Client: A methionine near the start of the target chain nestles against the helices of a 77-residue minibinder. The target is a bacterial GyrI-like small molecule binding domain-containing protein.

Its sequence is: MKDMDLLPRLKELYLPPAEDFVLVDVPDMRYVSIEGRGAADRSALDHAVKWLFAVIHPMKRIARQRMGKHFVEPPLEGLWWADDVQDFICGNREKLNWRMMIVYEPDWLTARMFKDGVAAAKARLGEPPAGLRLERYHEGLSVQIMHVGPPSAEAATIARLHREFLPAHNLVPNGHHHEIYLTDPNRVAPQKQKTVLRQPVRASCQARIGSSRFVEVNGLPRPHPSPSRADPGKPLIRR

The starting binder is: MSKEKIKEIIKLLIELFGGESRERLVKIYEELENSDLSGEILERFKKSAKESQEEFQLTYNYLYGLVELLELEIESN

The predicted pose of the binder on its target:
């Protein structure tokens, strides 16, 4: 029987309300991803996005022919962070690190199929960007909202999240700013564009320290698979 | 894929999407209740998919996936 799979937890993860922030616990998921730095010259970002889709587009045919499955193309997603947090606060996308990614989640999508997709794309496009990879990411507890409008209007929503919502709910940032692009900006007027804005969070635990032993000082576990040591979500707390 | 399975998928999509996308999906569901699978219904799916791109790319992607399944079903008959 031929099947068509929906994205996992589509409503909860991809279709949050626009009216206010909601909490969601984002599961561990696989992604095809490309990391880069700066968006002043959009050519690197556009090149990365072109490559992601060049790898993903063949999956529809391969899934049908090899598995009898119908692969439905997921949306483009991006993680954004800065080495210097002031660059993130100011919204200077030119200095941000980015990771563009597309979900690679149904279990029947294999690593071999990914390698075949890369090989097919190389035949058309030449060498892939450095850092093209298949990887897992467990984003965990997060706050998100549907942003309706142009990207230039996101700053007010992001500021309200960090300055008002997170403190009011005893939450602090715990990972990179995440965007999920649900509309094509070439087809949709800016006022109607839709983007999920997501911020991974954790409770602002203030453990009362009544003993000389601390649980977490310099005993860092291996860093999260993110390549950046700087976490853009931390610095706003100091203000 | 049977007509009943296609209707189940459309019903799930109706629960997921709002606005004009939901309205288009409801119309397609109603047409499938009253008609057999045909080339005319296929063309209505394609039109609805194209129109849905203005609201959500995912709605387009799912409706186009259904178009592909319908084409296979019609060819097998």
């Amino acid at each position: 029987m031929k099947d068509m799979d929906l994205l996992p937890r589509l409503k909860e993860l991809y279709l949050p309300p626009a009216e206010d922030f909601v909490l969601v616990d984002v599961p561990d998921m696989r992604y095809v991803s490309i990391e880069g730095r700066g968006a002043a010259d959009r050519s690197a970002l556009d090149h990365a996005v072109k490559w992601l889709f060049a790898v993903i587009h063949p999956m529809k045919r391969i899934a049908r022919q090899r598995m009898g499955k119908h692969f439905v193309e997921p949306p483009l997603e991006g993680l954004w962070w800065a080495d210097d947090v002031q660059d993130f606060i100011c919204g200077n996308r030119e200095k941000l690190n980015w990771r563009m990614m597309i979900v690679y989640e149904p279990d029947w999508l294999t690593a071999r199929m990914f390698k075949d997709g890369v090989a097919a794309a190389k035949a058309r496009l030449g060498e892939p960007p450095a850092g093209l990879r298949l990887e897992r990411y467990h984003e965990g507890l997060s706050v998100q909202i549907m942003h309706v409008g142009p990207p230039s209007a996101e700053a007010a929503t992001i500021a309200r999240l960090h300055r008002e919502f997170l403190p009011a709910h005893n939450l602090v940032p715990n990972g990179h700013h995440h965007e999920i692009y649900l509309t094509d900006p070439n087809r949709v007027a800016p006022q109607k564009q839709k983007t999920v804005l997501r911020q991974p969070v954790r409770a602002s635990c203030q453990a009362r320290i009544g003993s000389s032993r601390f649980v977490e000082v310099n005993g860092l576990p291996r860093p999260h698979p993110s390549p950046s040591r700087a976490d853009p979500g931390k610095p706003l707390i100091r203000r | 894929m049977s007509k009943e399975k296609i209707k189940e998928i459309i019903k799930l999509l109706i629960e997921l999407f709002g606005g004009e996308s939901r309205e288009r999906l409801v119309k397609i569901y109603e047409e499938l209740e009253n008609s057999d699978l045909s080339g005319e219904i296929l063309e209505r799916f394609k039109k609805s998919a194209k129109e849905s791109q203005e609201e959500f790319q995912l709605t387009y992607n799912y409706l186009y996936g259904l178009v592909e399944l319908l084409e296979l079903e019609i060819e097998s008959n």

Consultant: That is the target's Met4. Every structure and binding effect here comes from a computational model, with no laboratory measurement behind it. Each design mutates the incumbent, the best binder so far, and is compared with it.

Client: The binder's Leu12 grazes target Leu6, and its Gln53 rests against target Arg187. Does binding get worse or better with p.Leu12Lys and p.Gln53His?

Consultant: Far worse, the prediction says. No reliable bound arrangement emerges, and the two mutations' effects cannot be separated.

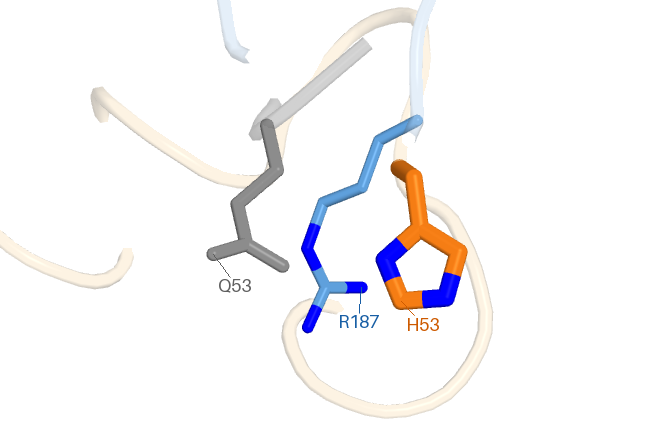
Binder p.Gln53His is overlaid on the incumbent's pose, with the old side chain gray, the new one orange and target Arg187 blue. Throughout, dashed lines are the polar contacts of just the one model drawn; the text counts only contacts that most of the models share.

Client: Binder Glu54 brushes target Val188. Would p.Glu54Arg hurt the grip?

Consultant: Yes, it is expected to weaken binding. Arginine only skims target Arg187 and Val188, though binder Ile9 gains contact with target Met1. Turning a negative charge positive near Arg187 may be the cost.

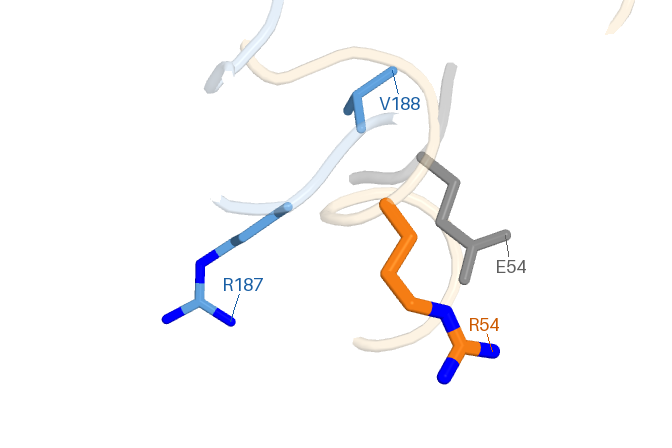
Binder p.Glu54Arg appears with target Arg187 and Val188.

Client: Binder Asn61 hydrogen-bonds to the backbone of target Glu73. Binder Tyr62 lies against target Leu6, Leu10 and Val72 and hydrogen-bonds to the backbone of Leu7. Would p.Asn61Leu with p.Tyr62Ile tighten or loosen the grip?

Consultant: Loosen it greatly in the model, leaving no trustworthy pose. Neither new side chain can hydrogen-bond, which may explain it, though either mutation could be responsible.

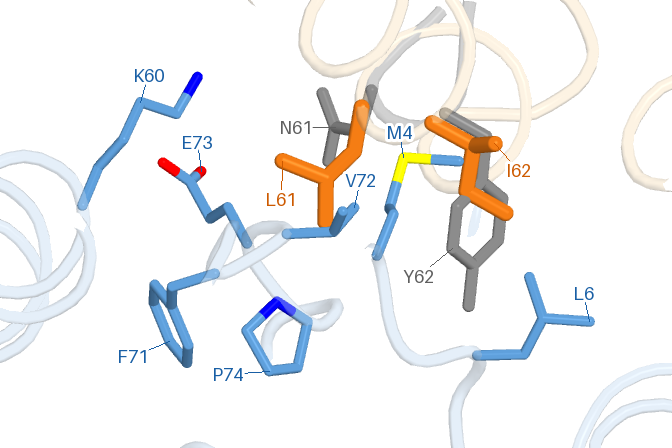
Binder p.Asn61Leu and p.Tyr62Ile are overlaid on the incumbent's pose near target Leu6, Val72 and Glu73.

Client: Binder Gln57, at the start of helix 4, shares a backbone-to-backbone hydrogen bond with target Leu182. Is binding worse or better with p.Gln57Asp?

Consultant: Much worse, by prediction, with no dependable placement. Aspartate retains the backbone groups, so that bond alone offers no explanation. Repulsion from nearby target Asp184 is one possibility.

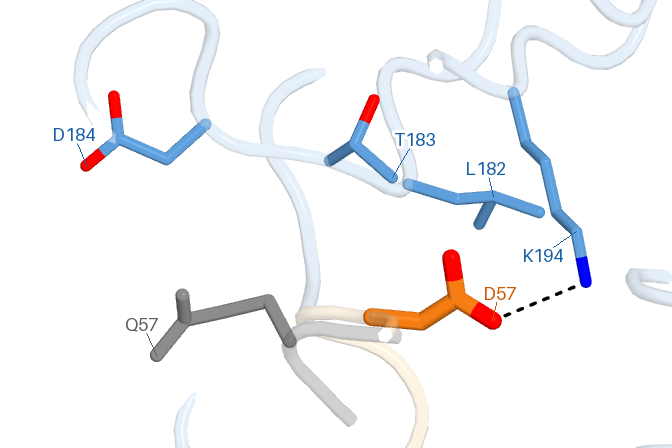
Binder p.Gln57Asp appears with target Leu182, Thr183, Asp184 and Lys194.

Client: Would p.Tyr62Met, replacing the ring beside target Leu6, Leu10 and Val72, hurt binding?

Consultant: Yes, predicted binding falls sharply, and the pose becomes uncertain. Methionine is hydrophobic, but probably cannot stand in for a rigid ring that holds a hydroxyl toward the target's backbone.

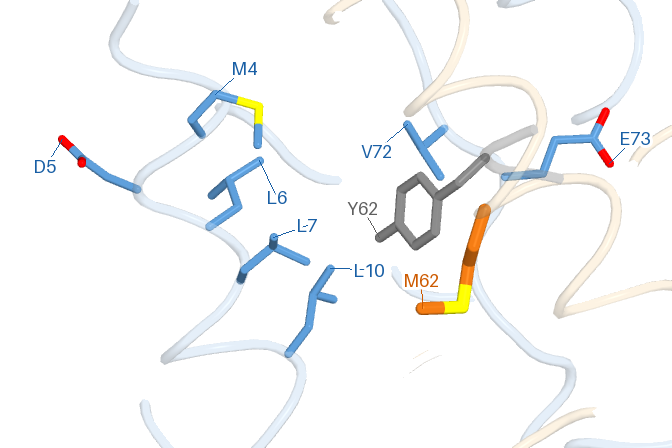
Binder p.Tyr62Met appears among target Leu6, Leu7, Leu10 and Val72.

Client: Binder Glu55 has only glancing contact with target Thr183 and Lys194. Would pairing p.Glu55Asn with p.Tyr62Met tighten or loosen the hold?

Consultant: Loosen it severely, as computed, again without a credible complex. Losing the tyrosine seems explanation enough, and removing the acid brings no rescue.

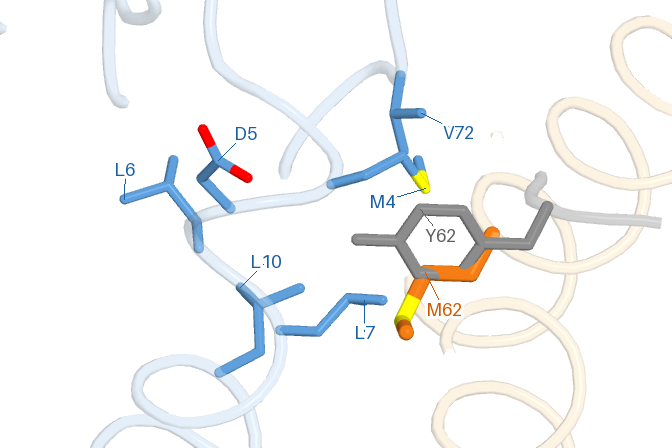
This design's p.Tyr62Met appears with target Met4, Leu7, Leu10 and Val72.

Client: Binder Leu69, further along helix 4, sits against target Met4 and His70. Does binding get worse or better with p.Leu69His?

Consultant: Far worse in the prediction, which cannot place the binder with confidence. A polar ring probably suits the target's greasy methionine less well than leucine does.

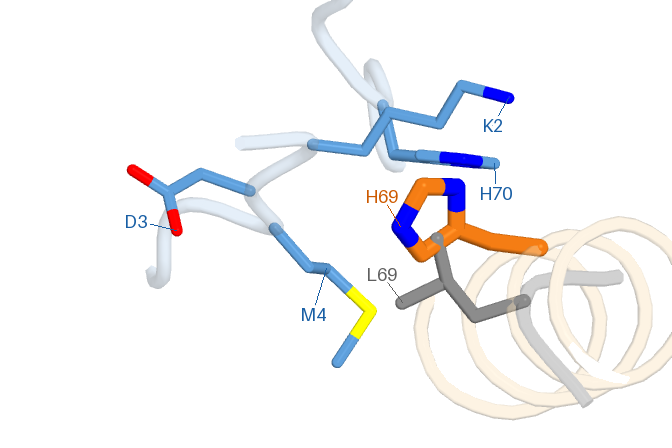
Binder p.Leu69His is overlaid on the incumbent's pose beside target Met4 and His70.

Client: Binder Leu12 just reaches target Leu6, and binder Tyr64 just reaches target Lys60. Would p.Leu12Glu with p.Tyr64Leu hurt the grip?

Consultant: No, binding is predicted to hold about steady, so the incumbent stays. Binder Glu12 and Leu13 settle against target Leu6, while binder Leu64 still only brushes Lys60. Both positions look tolerant, though opposing effects could cancel.

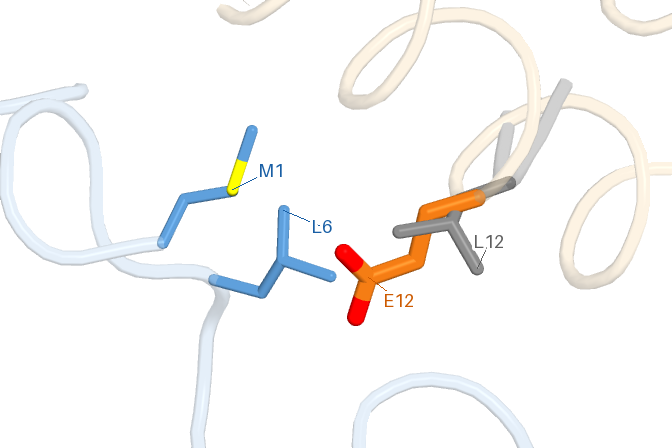
Binder p.Leu12Glu appears with target Met1 and Leu6.

Client: Would p.Leu69Asp, at the contact with target Met4 and His70, tighten or loosen the grip?

Consultant: Loosen it drastically, the model suggests, with no convincing pose. Short, charged aspartate is presumably a poor substitute for a hydrophobic contact.

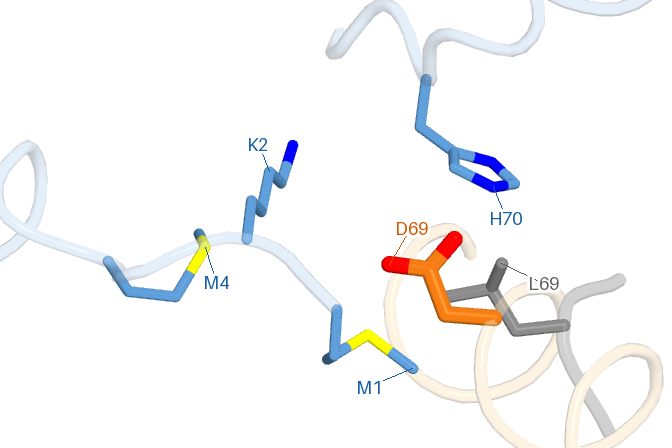
Binder p.Leu69Asp appears with target Lys2, Met4 and His70.

Client: Binder Leu66 also leans on target Met4. Is binding worse or better with p.Leu66Val and p.Leu69Arg together?

Consultant: Much worse, as modelled, and the placement is unreliable. Shortening one leucine and replacing the other with a charge may spoil the packing around Met4, but valine's share is unknown.

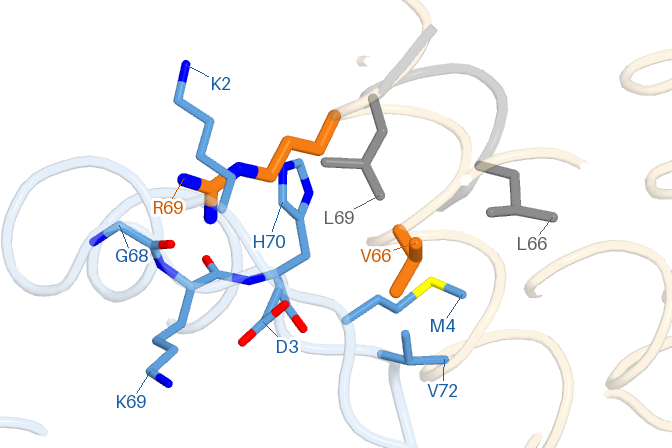
Binder p.Leu66Val and p.Leu69Arg are overlaid on the incumbent's pose near target Met4, His70 and Val72.

Client: Would p.Gln53Met with p.Tyr62Asp hurt, given the glutamine's contact with target Arg187 and the tyrosine's bond to target Leu7?

Consultant: Yes, a large loss is predicted, with no secure pose. Putting an acid in the tyrosine's hydrophobic patch is the likelier cause, judging by the other replacements there, although this pair does not isolate it.

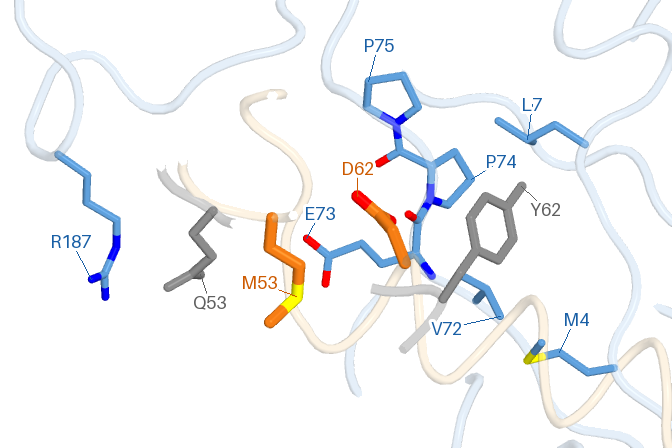
Binder p.Gln53Met and p.Tyr62Asp are overlaid on the incumbent's pose near target Leu7, Val72 and Arg187.

Client: Binder Phe56, in a loop, touches target Leu15, Leu182 and Lys194, and binder Leu72 touches target His70. Would p.Phe56Asp with p.Leu72Glu tighten or loosen the grip?

Consultant: Tighten it, by prediction, and this design becomes the incumbent. Asp56 forms a salt bridge with target Lys194. Glu72 forms another with target Arg64, and both touches and hydrogen-bonds to His70. Binder Leu58 gains contact with target Leu182, while binder Ile9 leaves target Met4. The acids plausibly complement the positive charges flanking the site, but neither earns the credit alone.

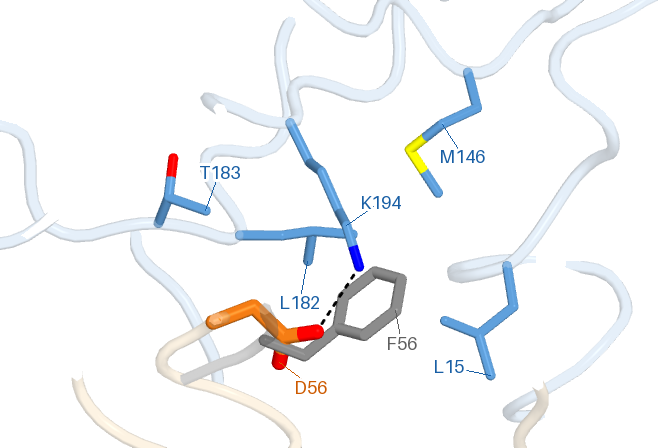
Binder p.Phe56Asp appears with target Leu15, Leu182 and Lys194.

Client: In this incumbent, Leu16 of binder helix 1 only skims target Leu6, Leu10, Lys11 and Leu15. Does binding get worse or better with p.Leu16Val?

Consultant: Better, the model indicates, so valine is carried forward. It fits against target Leu10 and Lys11, and binder Ile9 and Tyr62 pick up target Met4. Binder Leu12, Tyr64 and Glu68 lose packing with target Leu6, Lys60 and Arg64, respectively. The smaller side chain may let the helix seat more comfortably.

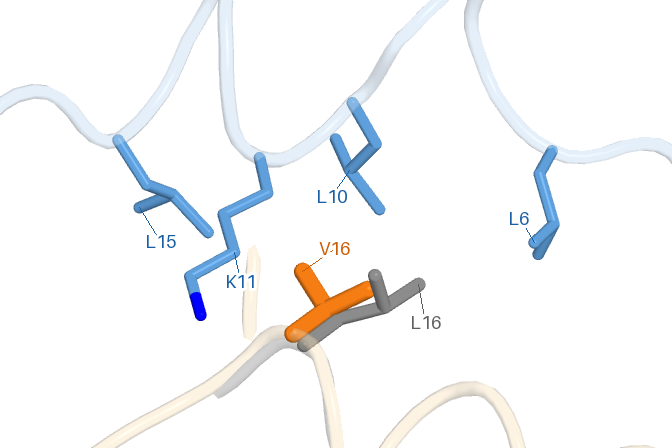
Binder p.Leu16Val appears with target Leu6, Leu10, Lys11 and Leu15.

Client: Binder Ile9 now meets target Met4, and binder Asn61 still bonds to the backbone of target Glu73. Would p.Ile9Leu with p.Asn61Glu hurt?

Consultant: No, computed binding is about the same, and neither mutation is kept. Leu9 retains the Met4 contact. Glu61 takes over the salt bridge to target Lys60 from binder Glu68, which turns to target Arg64 and His70. However, Glu61 also lies against the like-charged target Glu73, and binder Tyr62 loses Met4. Gains and losses may balance.

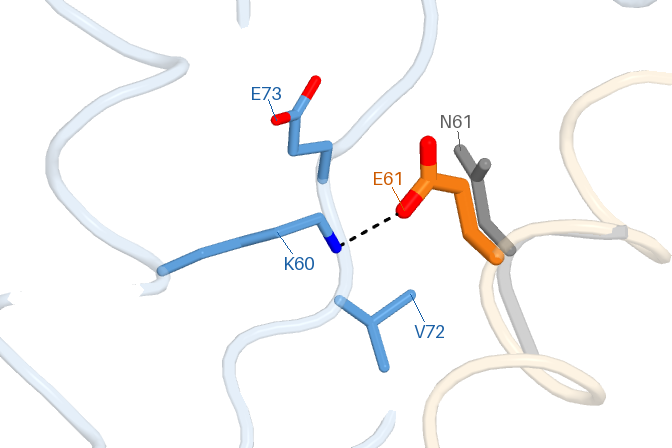
Binder p.Asn61Glu appears with target Lys60, Val72 and Glu73.

Client: Would p.Leu69Tyr, replacing the leucine against target Met4 and His70, tighten or loosen the hold?

Consultant: Loosen it, according to the prediction. Tyrosine keeps both contacts, adds target Asp3, and hydrogen-bonds to the backbones of Asp3 and Met4. Those contacts do not explain the loss; leucine's shape may simply fit better.

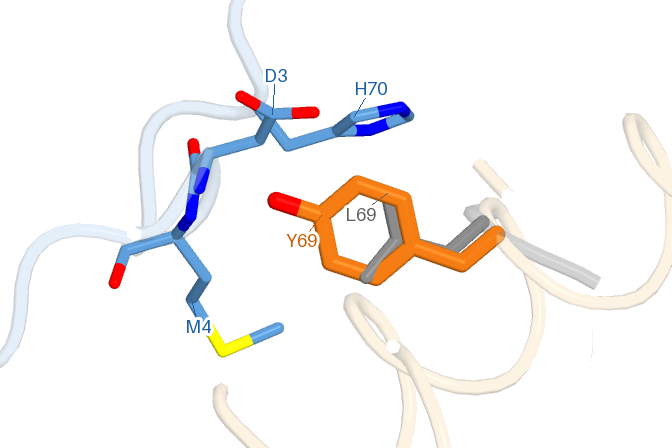
Binder p.Leu69Tyr appears with target Asp3, Met4 and His70.

Client: Binder Tyr62 currently touches target Met4, Leu6, Leu10 and Val72 and bonds to Leu7's backbone. Is binding worse or better with p.Tyr62Phe?

Consultant: Far worse, as predicted. The ring lies against target Leu7, Leu10 and Val72, and binder Tyr64 and Glu68 regain packing with target Lys60 and Arg64. But the hydrogen bond is gone, along with the ring's Met4 and Leu6 contacts. Since only the hydroxyl is removed, it probably anchors the ring.

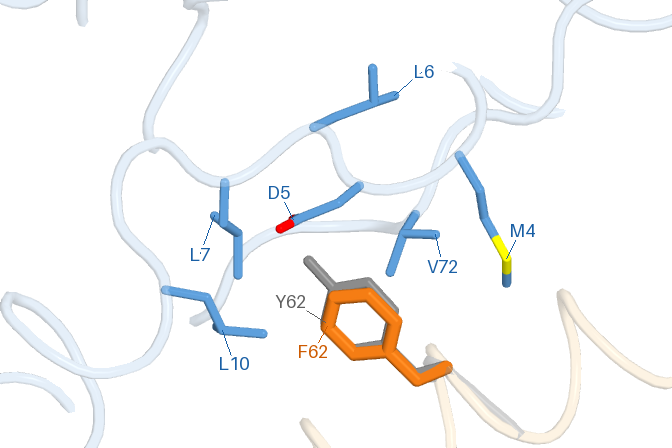
Binder p.Tyr62Phe appears among target Met4, Leu6, Leu7, Leu10 and Val72.

Client: Binder Leu12 now has no consistent target contact, and binder Asp56 pairs with target Lys194. Would p.Leu12Glu with p.Asp56Glu hurt the grip?

Consultant: No, it is expected to improve, making this the incumbent. Glu12 forms a salt bridge with target Lys2 and, like binder Leu13, rests against target Leu6. Glu56 trades the Lys194 bridge for contact with target Leu182. Better seating of helix 1 may contribute, but p.Leu12Glu brings no clear gain in its earlier pairing, and neither mutation is isolated here.

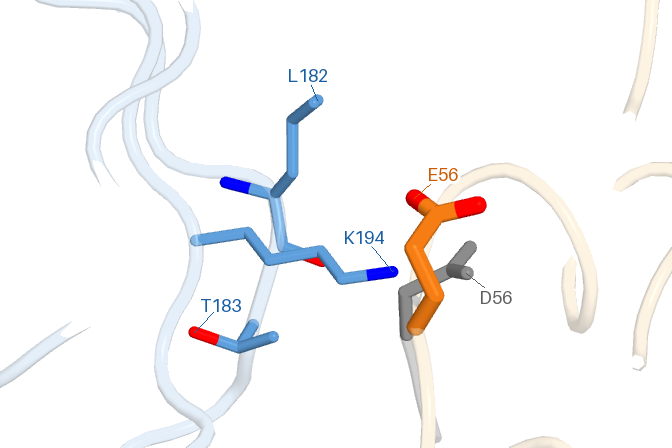
Binder p.Asp56Glu appears with target Leu182, Thr183 and Lys194.

Client: Which design ranks best overall?

Consultant: This incumbent, with a confidently modelled interface and predicted binding far better than the start's. Relative to the start, it carries p.Leu12Glu, p.Leu16Val, p.Phe56Glu and p.Leu72Glu.

Its sequence is: MSKEKIKEIIKELIEVFGGESRERLVKIYEELENSDLSGEILERFKKSAKESQEEEQLTYNYLYGLVELLEEEIESN

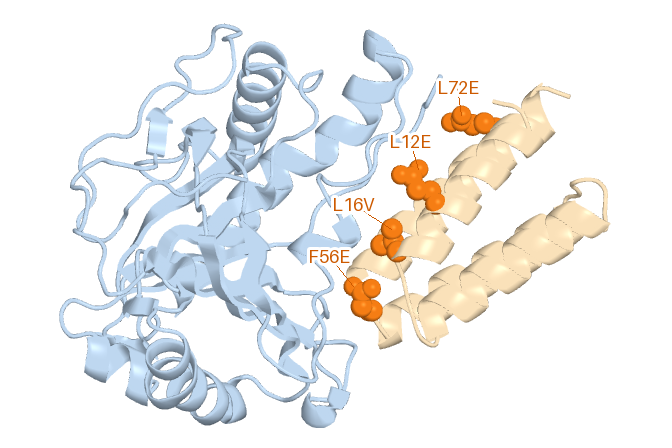
The whole final complex shows the target in pale blue, the binder in pale orange and side chains that differ from the start as orange spheres.

Client: What does this target want from a binder?

Consultant: The predictions favor a hydrophobic center built on binder helix 4. Position 62 wants tyrosine, its ring against target Leu6, Leu10 and Val72 and its hydroxyl at the backbone of Leu7. Position 69 wants leucine against target Met4 and His70. Binder Gln57 and Asn61 add hydrogen bonds to the target's backbone, and on helix 1, valine is preferred to leucine at 16.

Around that center, they favor glutamates at binder positions 12, 56 and 72, meeting target Lys2, Leu182 and Arg64, respectively, though that evidence comes entirely from paired mutations.

They argue against arginine at binder position 54, aspartate at 57, charged or aromatic replacements at 69, and giving up Tyr62, even for phenylalanine.